# Redesigning a nanobody against PqqD

The target is the pyrroloquinoline quinone biosynthesis peptide chaperone PqqD, from Alphaproteobacteria.

Target sequence: MRPERRRAFVTPASRPRLRRHVRLQFDPVRNAWALLSPERVFWPDEVSLDILRRCDGQATMGEMVSALAAEYDADEREVAADVTAFLQEWTDNLLVTL

Starting nanobody, numbered sequentially along the chain: QVQLVESGGGLVQAGGSLRLSCTASGYTDGIIDMAWYRQAPGKERELVAAITSGGTPNYADSVKGRFTISRDNTKNTVSLQMDSLKPEDTAVYYCNALRETPMPGSADMFWGQGTQVTVSS

Predicted structure:
């Protein structure tokens, strides 16, 4: 029997932050911003990059949703679902902490 | 598993030259980019130069015109020729390789153990 993994759930009050040793850095080979971890690099799309730049430990998920919905002129409920799914995936992969 | 072994570091006087070499071994299928990073004490590791499998180099502004990256795909070797060295180039230099993954937009990163470069004034 394997021990159950403790999962942090994203809520509107969560204040996401990139985990230690995870950072955004410009990638001159691809002329794009990269997210670097010790064992993997990601090249986020434009929307993902906007979310990650807001992961500074101070903005709540709810504040991110409102700002992104306004920026993209999008429905807040749809944005909330997308941001929650994105942040949950990255939290589950130990790239973001809540 | 990709193993990277660096060589060529050492102590050199300002204005001098060094050539770093790094050889990849193990499961090297799918390696796309190879690169050199450096880390000075108290600083974050920074990209110095990178080269694609097709041979296209890119350089940090601080080393352009002084450093030349090259790659031999048949030997899985990347080299960094460092000319006109300055004391501020003093750092541990790390070999880096990226291997494609099935998921577009990401790559696995592999690192060597590092080789010390010290430039005295």
């Amino acid at each position: 029997m394997r021990p159950e993994r403790r999962r942090a759930f994203v809520t509107p009050a969560s204040r996401p932050r990139l985990r230690r040793h995870v950072r955004l850095q410009f990638d001159p080979v691809r002329n794009a911003w990269a997210l670097l971890s010790p064992e993997r690099v990601f090249w986020p799309d434009e929307v993902s990059l906007d979310i990650l730049r807001r992961c500074d430990g101070q903005a709540t998920m709810g504040e991110m949703v409102s700002a992104l919905a306004a920026e993209y002129d999008a429905d807040e409920r749809e944005v909330a679902a997308d941001v929650t799914a994105f942040l949950q995936e990255w939290t589950d992969n130990l790239l973001v902490t809540l | 598993q990709v193993q990277l072994v660096e060589s060529g570091g050492g102590l050199v006087q300002a204005g001098g030259s060094l050539r770093l070499s790094c050889t990849a071994s193990g499961y090297t299928d799918g390696i796309i980019d190879m690169a050199w990073y450096r880390q000075a004490p108290g600083k974050e590791r920074e990209l110095v130069a990178a080269i694609t499998s097709g041979g296209t180099p890119n350089y940090a502004d601080s080393v352009k015109g002084r450093f030349t990256i090259s790659r031999d795909n048949t030997k899985n070797t990347v080299s960094l020729q460092m000319d006109s060295l300055k004391p501020e180039d003093t750092a541990v230099y790390y070999c880096n390789a990226l291997r494609e993954t099935p998921m577009p937009g990401s790559a696995d990163m592999f690192w060597g153990q590092g080789t010390q470069v010290t430039v005295s004034s």

All structures and binding outcomes here are computed predictions, and none comes from an experiment.

## Val98 and Val107

What happens when the nanobody's CDR3 loop takes valine in place of both Leu98 and Ala107? The pair is predicted to destabilize the complex greatly. Originally, Leu98 rests against the target's Val41 and Trp43, while Ala107 makes a backbone hydrogen bond with the first and touches the second. The variant has no reliable modelled position, so the cause is uncertain. The starting design remains the incumbent, the best so far, on which the next variant is built.

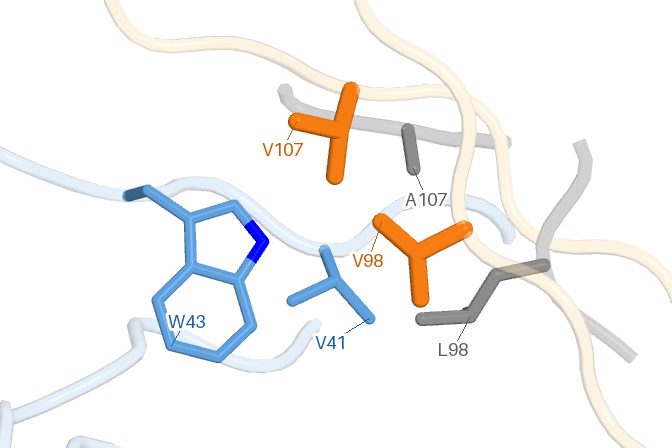
Valine in place of Leu98 and Ala107, with old side chains gray, new ones orange, and target Val41 and Trp43 blue. Here and below, any dashes link polar atoms that lie close in one sampled model; the text counts only contacts that most of the models share.

## Ile98 and Glu108

How about isoleucine in place of Leu98 and glutamate in place of Asp108? This is computed to be unfavorable, and the incumbent stays. Isoleucine branches closer to the backbone, and glutamate lengthens the acid that forms a salt bridge with the target's Arg40. Without a dependable structure, neither can be singled out.

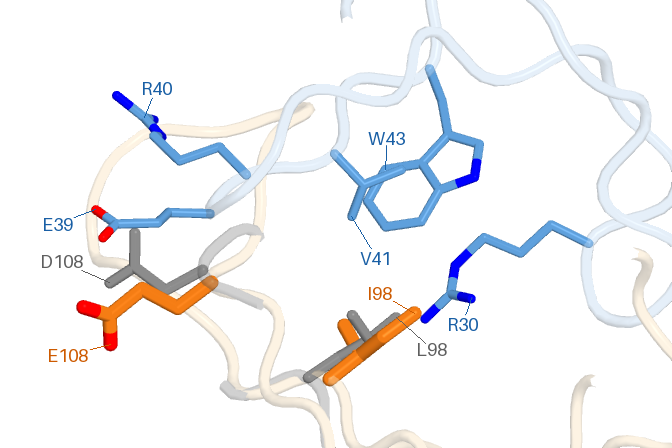
Isoleucine in place of Leu98 and glutamate in place of Asp108, with target Arg40, Val41 and Trp43.

## Trp58 and Asn105

What follows from tryptophan in place of Asn58, in CDR2, and asparagine in place of Gly105, in CDR3? Binding is predicted to improve greatly, making this the incumbent. Position 58 still lies against the target's Pro28 and Val29, and 105 keeps its backbone hydrogen bond with target Trp43. The binder's Met103 leaves target Phe42. Added nonpolar surface or a stiffer loop might help, but the contacts do not settle it.

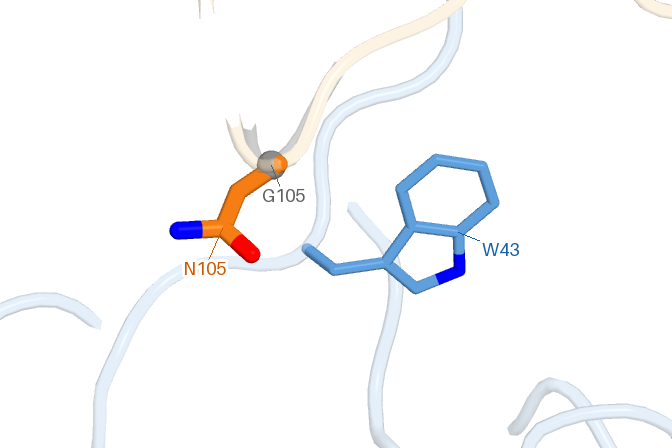
Asparagine in place of Gly105, with target Trp43.

## Trp107 and Tyr109

How does CDR3 respond to tryptophan in place of Ala107 and tyrosine in place of Met109? They are predicted to impair binding severely and are dropped. The old residues hydrogen-bond, backbone to backbone, with the target's Val41 and Glu39, respectively. Large rings may disrupt that close pairing, though the variant cannot be placed with confidence.

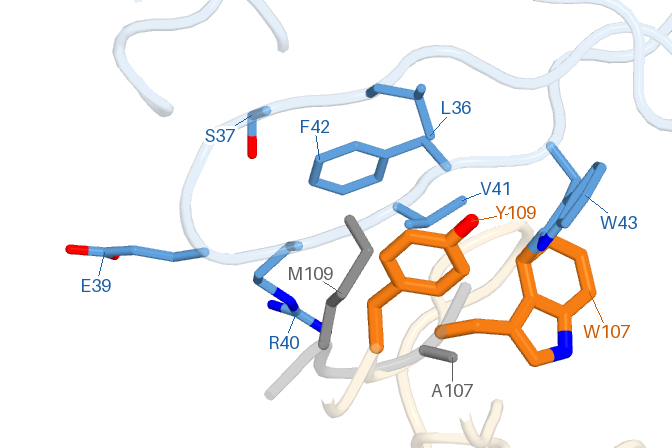
Tryptophan in place of Ala107 and tyrosine in place of Met109, with target Glu39 through Trp43.

## Glu103 and Val106

And glutamate in place of Met103, with valine in place of Ser106? This variant is predicted to stabilize the complex and becomes the incumbent. Serine met only the target's Phe42, whereas valine also reaches its Arg40, plausibly covering more hydrocarbon surface. The binder's Asn105 now leans on target Trp43. Position 103 has no consistent partner in either model.

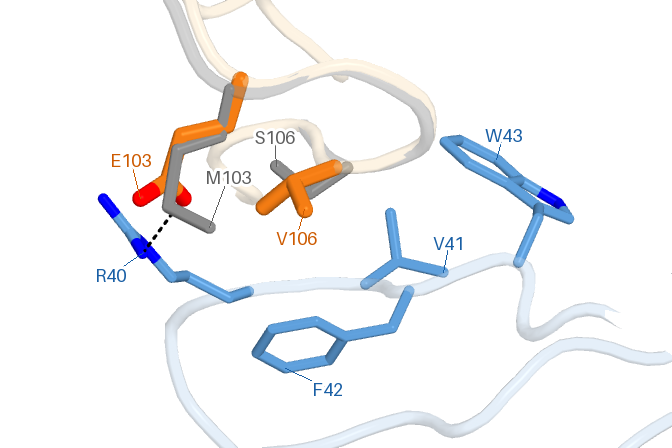
Glutamate in place of Met103 and valine in place of Ser106, with target Arg40 and Phe42.

## Tyr32 and Met106

What comes of tyrosine in place of Ile32, in CDR1, and methionine in place of Val106? Binding is predicted to be impaired, so neither is kept. Tyrosine only grazes the target's Arg30, as isoleucine did, and its Trp43. Methionine retains valine's partners, but the binder's Asn105 loses its packing against target Trp43. Perhaps branched valine holds the loop in better shape.

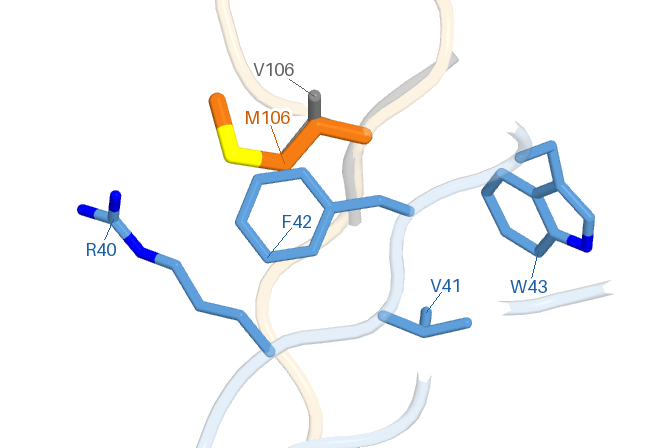
Methionine in place of Val106, with target Arg40 and Phe42.

## Leu33 and Gln105

What do leucine in place of Asp33 and glutamine in place of Asn105 do? They are predicted to destabilize the complex, and the incumbent stands. In CDR1, a salt bridge to the target's Arg30 gives way to nonpolar contact with its Val29, which the binder's Trp58 also gains. Glutamine keeps the backbone bond to target Trp43 but no longer nestles against it. Either loss could matter.

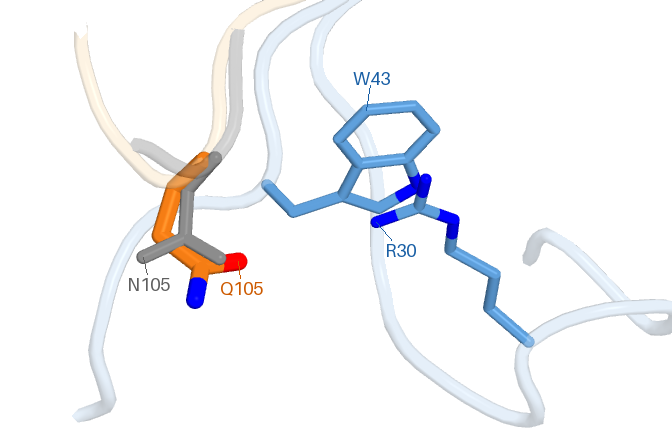
Glutamine in place of Asn105, with target Arg30 and Trp43.

## Leu50 and Asp109

Where does leucine in place of Ala50, with aspartate in place of Met109, lead? The result is computed to be highly unfavorable and is discarded. Ala50, in CDR2, skimmed the target's Val29, while Met109 lay along its Arg40. No trustworthy arrangement emerges, but aspartate could be repelled by target Glu39, or leucine could crowd the interface.

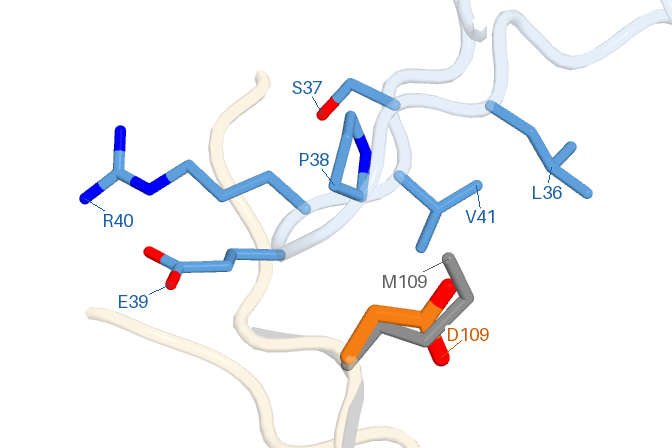
Aspartate in place of Met109, overlaid on the earlier design's pose, with target Leu36 through Val41.

## Gln33 and Ile107

What about glutamine in place of Asp33 and isoleucine in place of Ala107? The complex is predicted to be strongly destabilized, and both are left behind. With no reliable structure, we can only infer causes: glutamine lacks the charge that paired with target Arg30, and isoleucine may be too bulky beside target Val41 and Trp43.

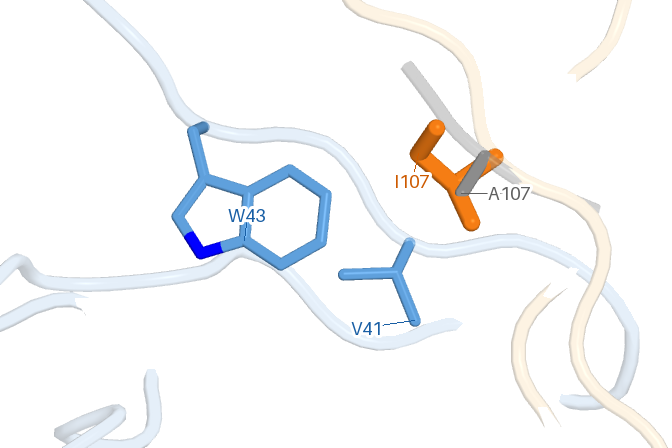
Isoleucine in place of Ala107, with target Val41 and Trp43.

## Trp52 and Pro103

How do tryptophan in place of Thr52 and proline in place of Glu103 fare? They are predicted to impair binding, so the incumbent holds. In CDR2, tryptophan loses threonine's faint touch on the target's Val29, and neither residue at 103 engages the target consistently. These contacts explain little.

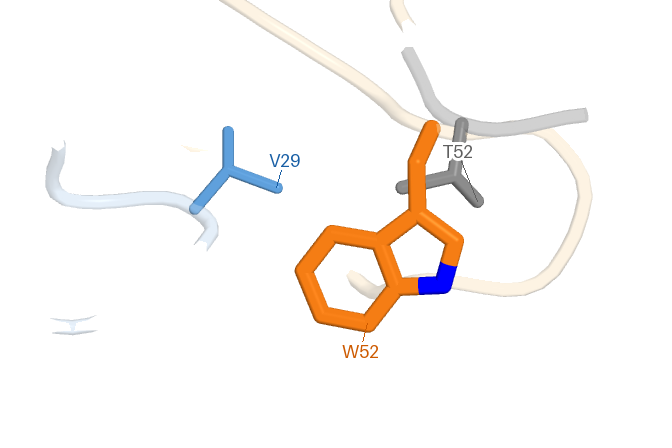
Tryptophan in place of Thr52, with target Val29.

## Ser52 and Gly58

What if CDR2 carries serine in place of Thr52 and glycine in place of Trp58? The pair is computed to be favorable and gives a new incumbent. Serine, like threonine, brushes the target's Val29. Tryptophan pressed on target Pro28, whereas glycine merely skims it and Val29.

Elsewhere, the binder's framework Tyr37 gains a hydrogen bond to target Gln25 and contact with target Leu36, although binder Asp33 nears the like-charged target Asp27. Less bulk in CDR2 may let the framework settle closer.

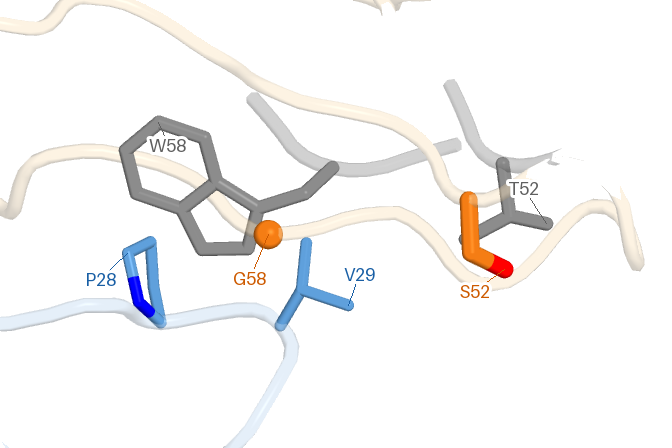
Serine in place of Thr52 and glycine in place of Trp58, with target Pro28 and Val29.

## Tyr108 and Ile109

What is the effect of tyrosine in place of Asp108 and isoleucine in place of Met109? Predicted binding is about the same, and the incumbent stays. The target's Arg40 loses its salt bridges with binder Asp108 and Glu103, the latter now engaged in the incumbent. Isoleucine preserves methionine's backbone bond and contacts, except with target Leu36. The bridges appear dispensable here.

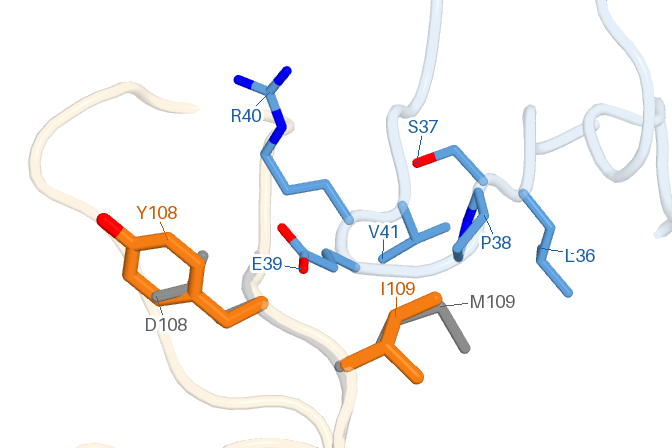
Tyrosine in place of Asp108 and isoleucine in place of Met109, with target Leu36 through Val41.

## Asp56 and Asp105

And aspartate in place of both Thr56 and Asn105? This is computed to be roughly neutral and is not adopted. Position 56, in CDR2, still grazes the target's Val29. Asp105 gives up packing against target Trp43 but keeps the backbone bond, suggesting that this packing is not essential.

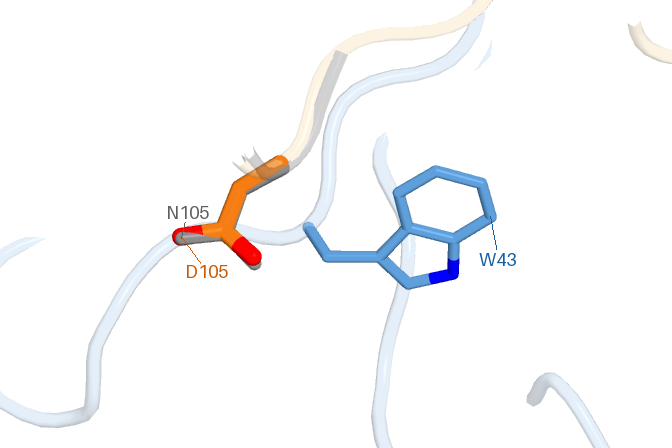
Aspartate in place of Asn105, with target Trp43.

## Ile57 and Glu108

How does isoleucine in place of Pro57, with glutamate in place of Asp108, compare? Predicted stability hardly moves, so the incumbent remains. Glutamate only brushes the target's Glu39 and Arg40, forfeiting the salt bridge. In CDR2, isoleucine adds a light touch on target Pro28, and binder Thr56 settles against target Val29, possibly compensating.

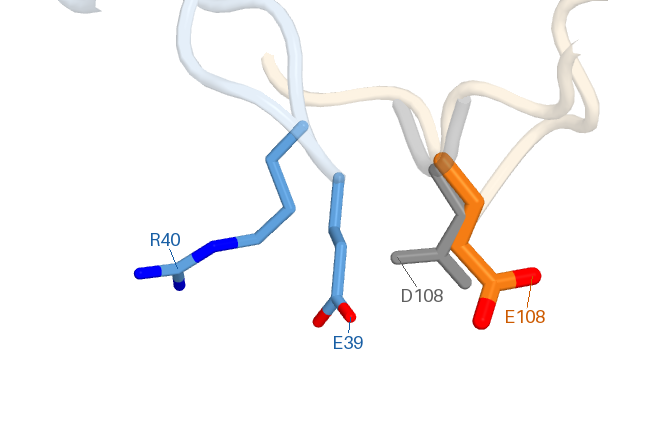
Glutamate in place of Asp108, with target Glu39 and Arg40.

## Ile98 and Pro105

What should we expect from isoleucine in place of Leu98 and proline in place of Asn105? They are predicted to impair binding sharply and are rejected. Both positions keep their partners. The bridge from binder Glu103 to target Arg40 disappears, but that loss was tolerated earlier, so the contacts leave the result unexplained. Proline may strain the loop, or isoleucine may fit poorly.

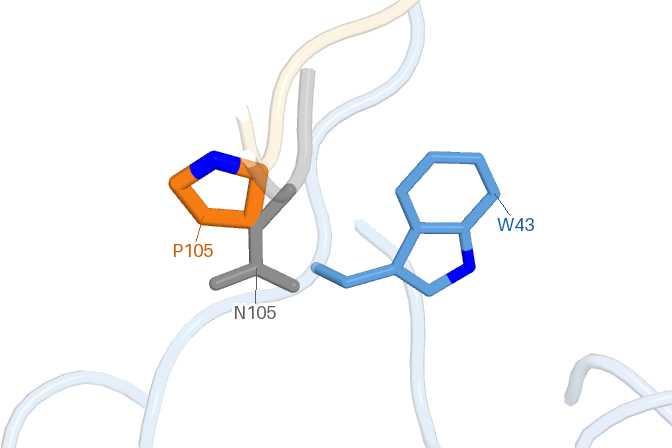
Proline in place of Asn105, with target Trp43.

## Tyr53 and Thr57

What of tyrosine in place of Ser53 and threonine in place of Pro57? Binding is predicted to be essentially unchanged, and neither carries forward. Position 53 still lacks a steady partner, threonine skims the target's Pro28 as well as Val29, and binder Thr56 gains packing against that valine. These CDR2 positions seem peripheral.

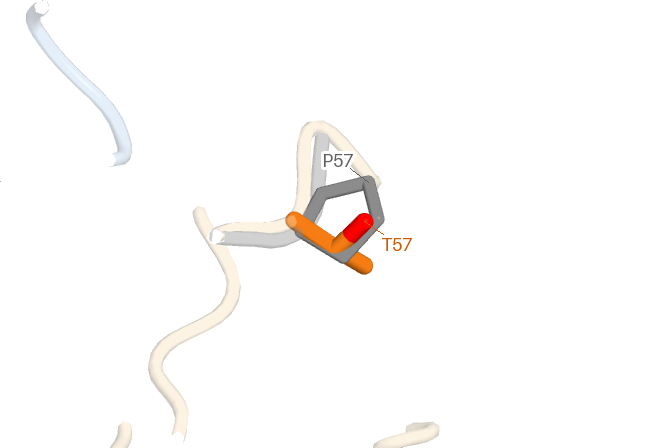
Threonine in place of Pro57, with no target residue near enough to draw.

## Gly52 and Ile58

Which way do glycine in place of Ser52 and isoleucine in place of Gly58 move things? They are predicted to destabilize the complex, leaving the incumbent in place. Glycine loses touch with the target's Val29, while isoleucine sits firmly against it and target Pro28. Three other contacts vanish: binder Tyr37 with target Leu36, binder Arg45's backbone bond with target Arg23, and binder Met109's packing against target Glu39. A snugger local fit may cost contacts elsewhere.

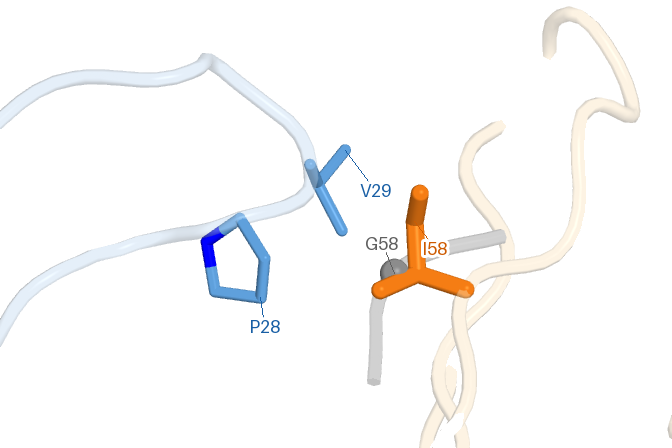
Isoleucine in place of Gly58, with target Pro28 and Val29.

## Thr33 and Leu101

What results from threonine in place of Asp33 and leucine in place of Thr101? The variant is computed to be about level with the incumbent, which is retained. Threonine removes both attraction to the target's Arg30 and repulsion from its Asp27, which may cancel. Position 101, in CDR3, still only grazes target Arg40, and binder Glu103 loses its bridge to that arginine.

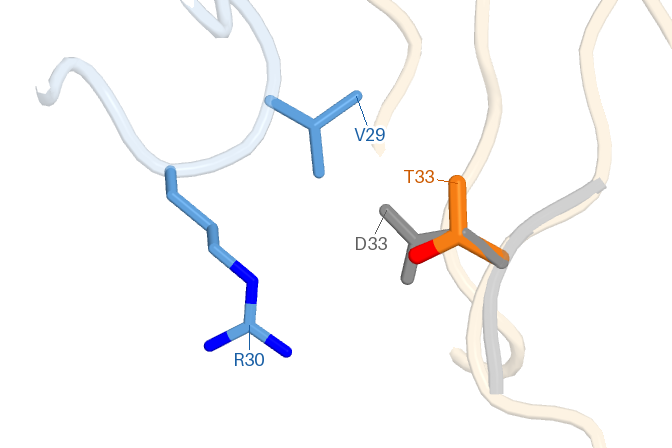
Threonine in place of Asp33, with target Val29 and Arg30.

## What PqqD wants from a binder

The best design overall carries Ser52, Gly58, Glu103, Asn105 and Val106, which together are predicted to improve binding greatly over the start.

Final sequence: QVQLVESGGGLVQAGGSLRLSCTASGYTDGIIDMAWYRQAPGKERELVAAISSGGTPGYADSVKGRFTISRDNTKNTVSLQMDSLKPEDTAVYYCNALRETPEPNVADMFWGQGTQVTVSS

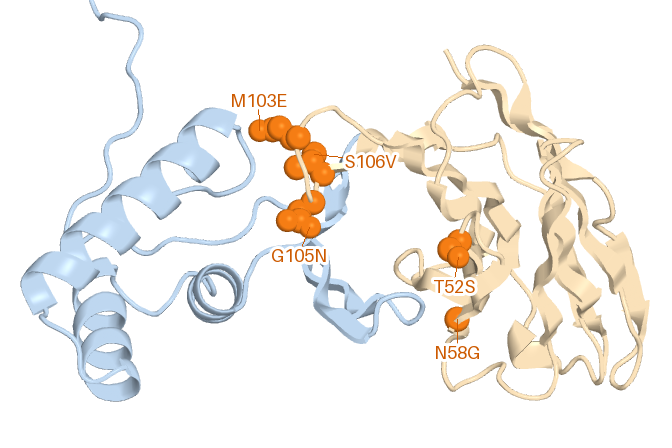
The whole final complex, with the target pale blue, the binder pale orange and side chains that differ from the start as orange spheres.

The predictions favor a CDR3 whose backbone pairs with the target's Trp43, Val41 and Glu39 through positions 105, 107 and 109. On the binder, they prefer leucine at 98, asparagine or aspartate at 105, compact valine at 106, small alanine at 107, and hydrophobic methionine or isoleucine at 109. The binder's acids at 33, 103 and 108 meet target arginines, but each bridge is lost in some variant without a net predicted cost.

In CDR2, the favored combination is serine at 52 and glycine at 58, which may help framework Tyr37 and Arg45 reach the target, while framework Leu47 rests on target Pro28.

The predictions disfavor variants with bulk at binder position 107, aspartate or tyrosine at 109, proline or glutamine at 105, or valine or isoleucine at 98. Because replacements always come in pairs here, each single-position preference remains an inference.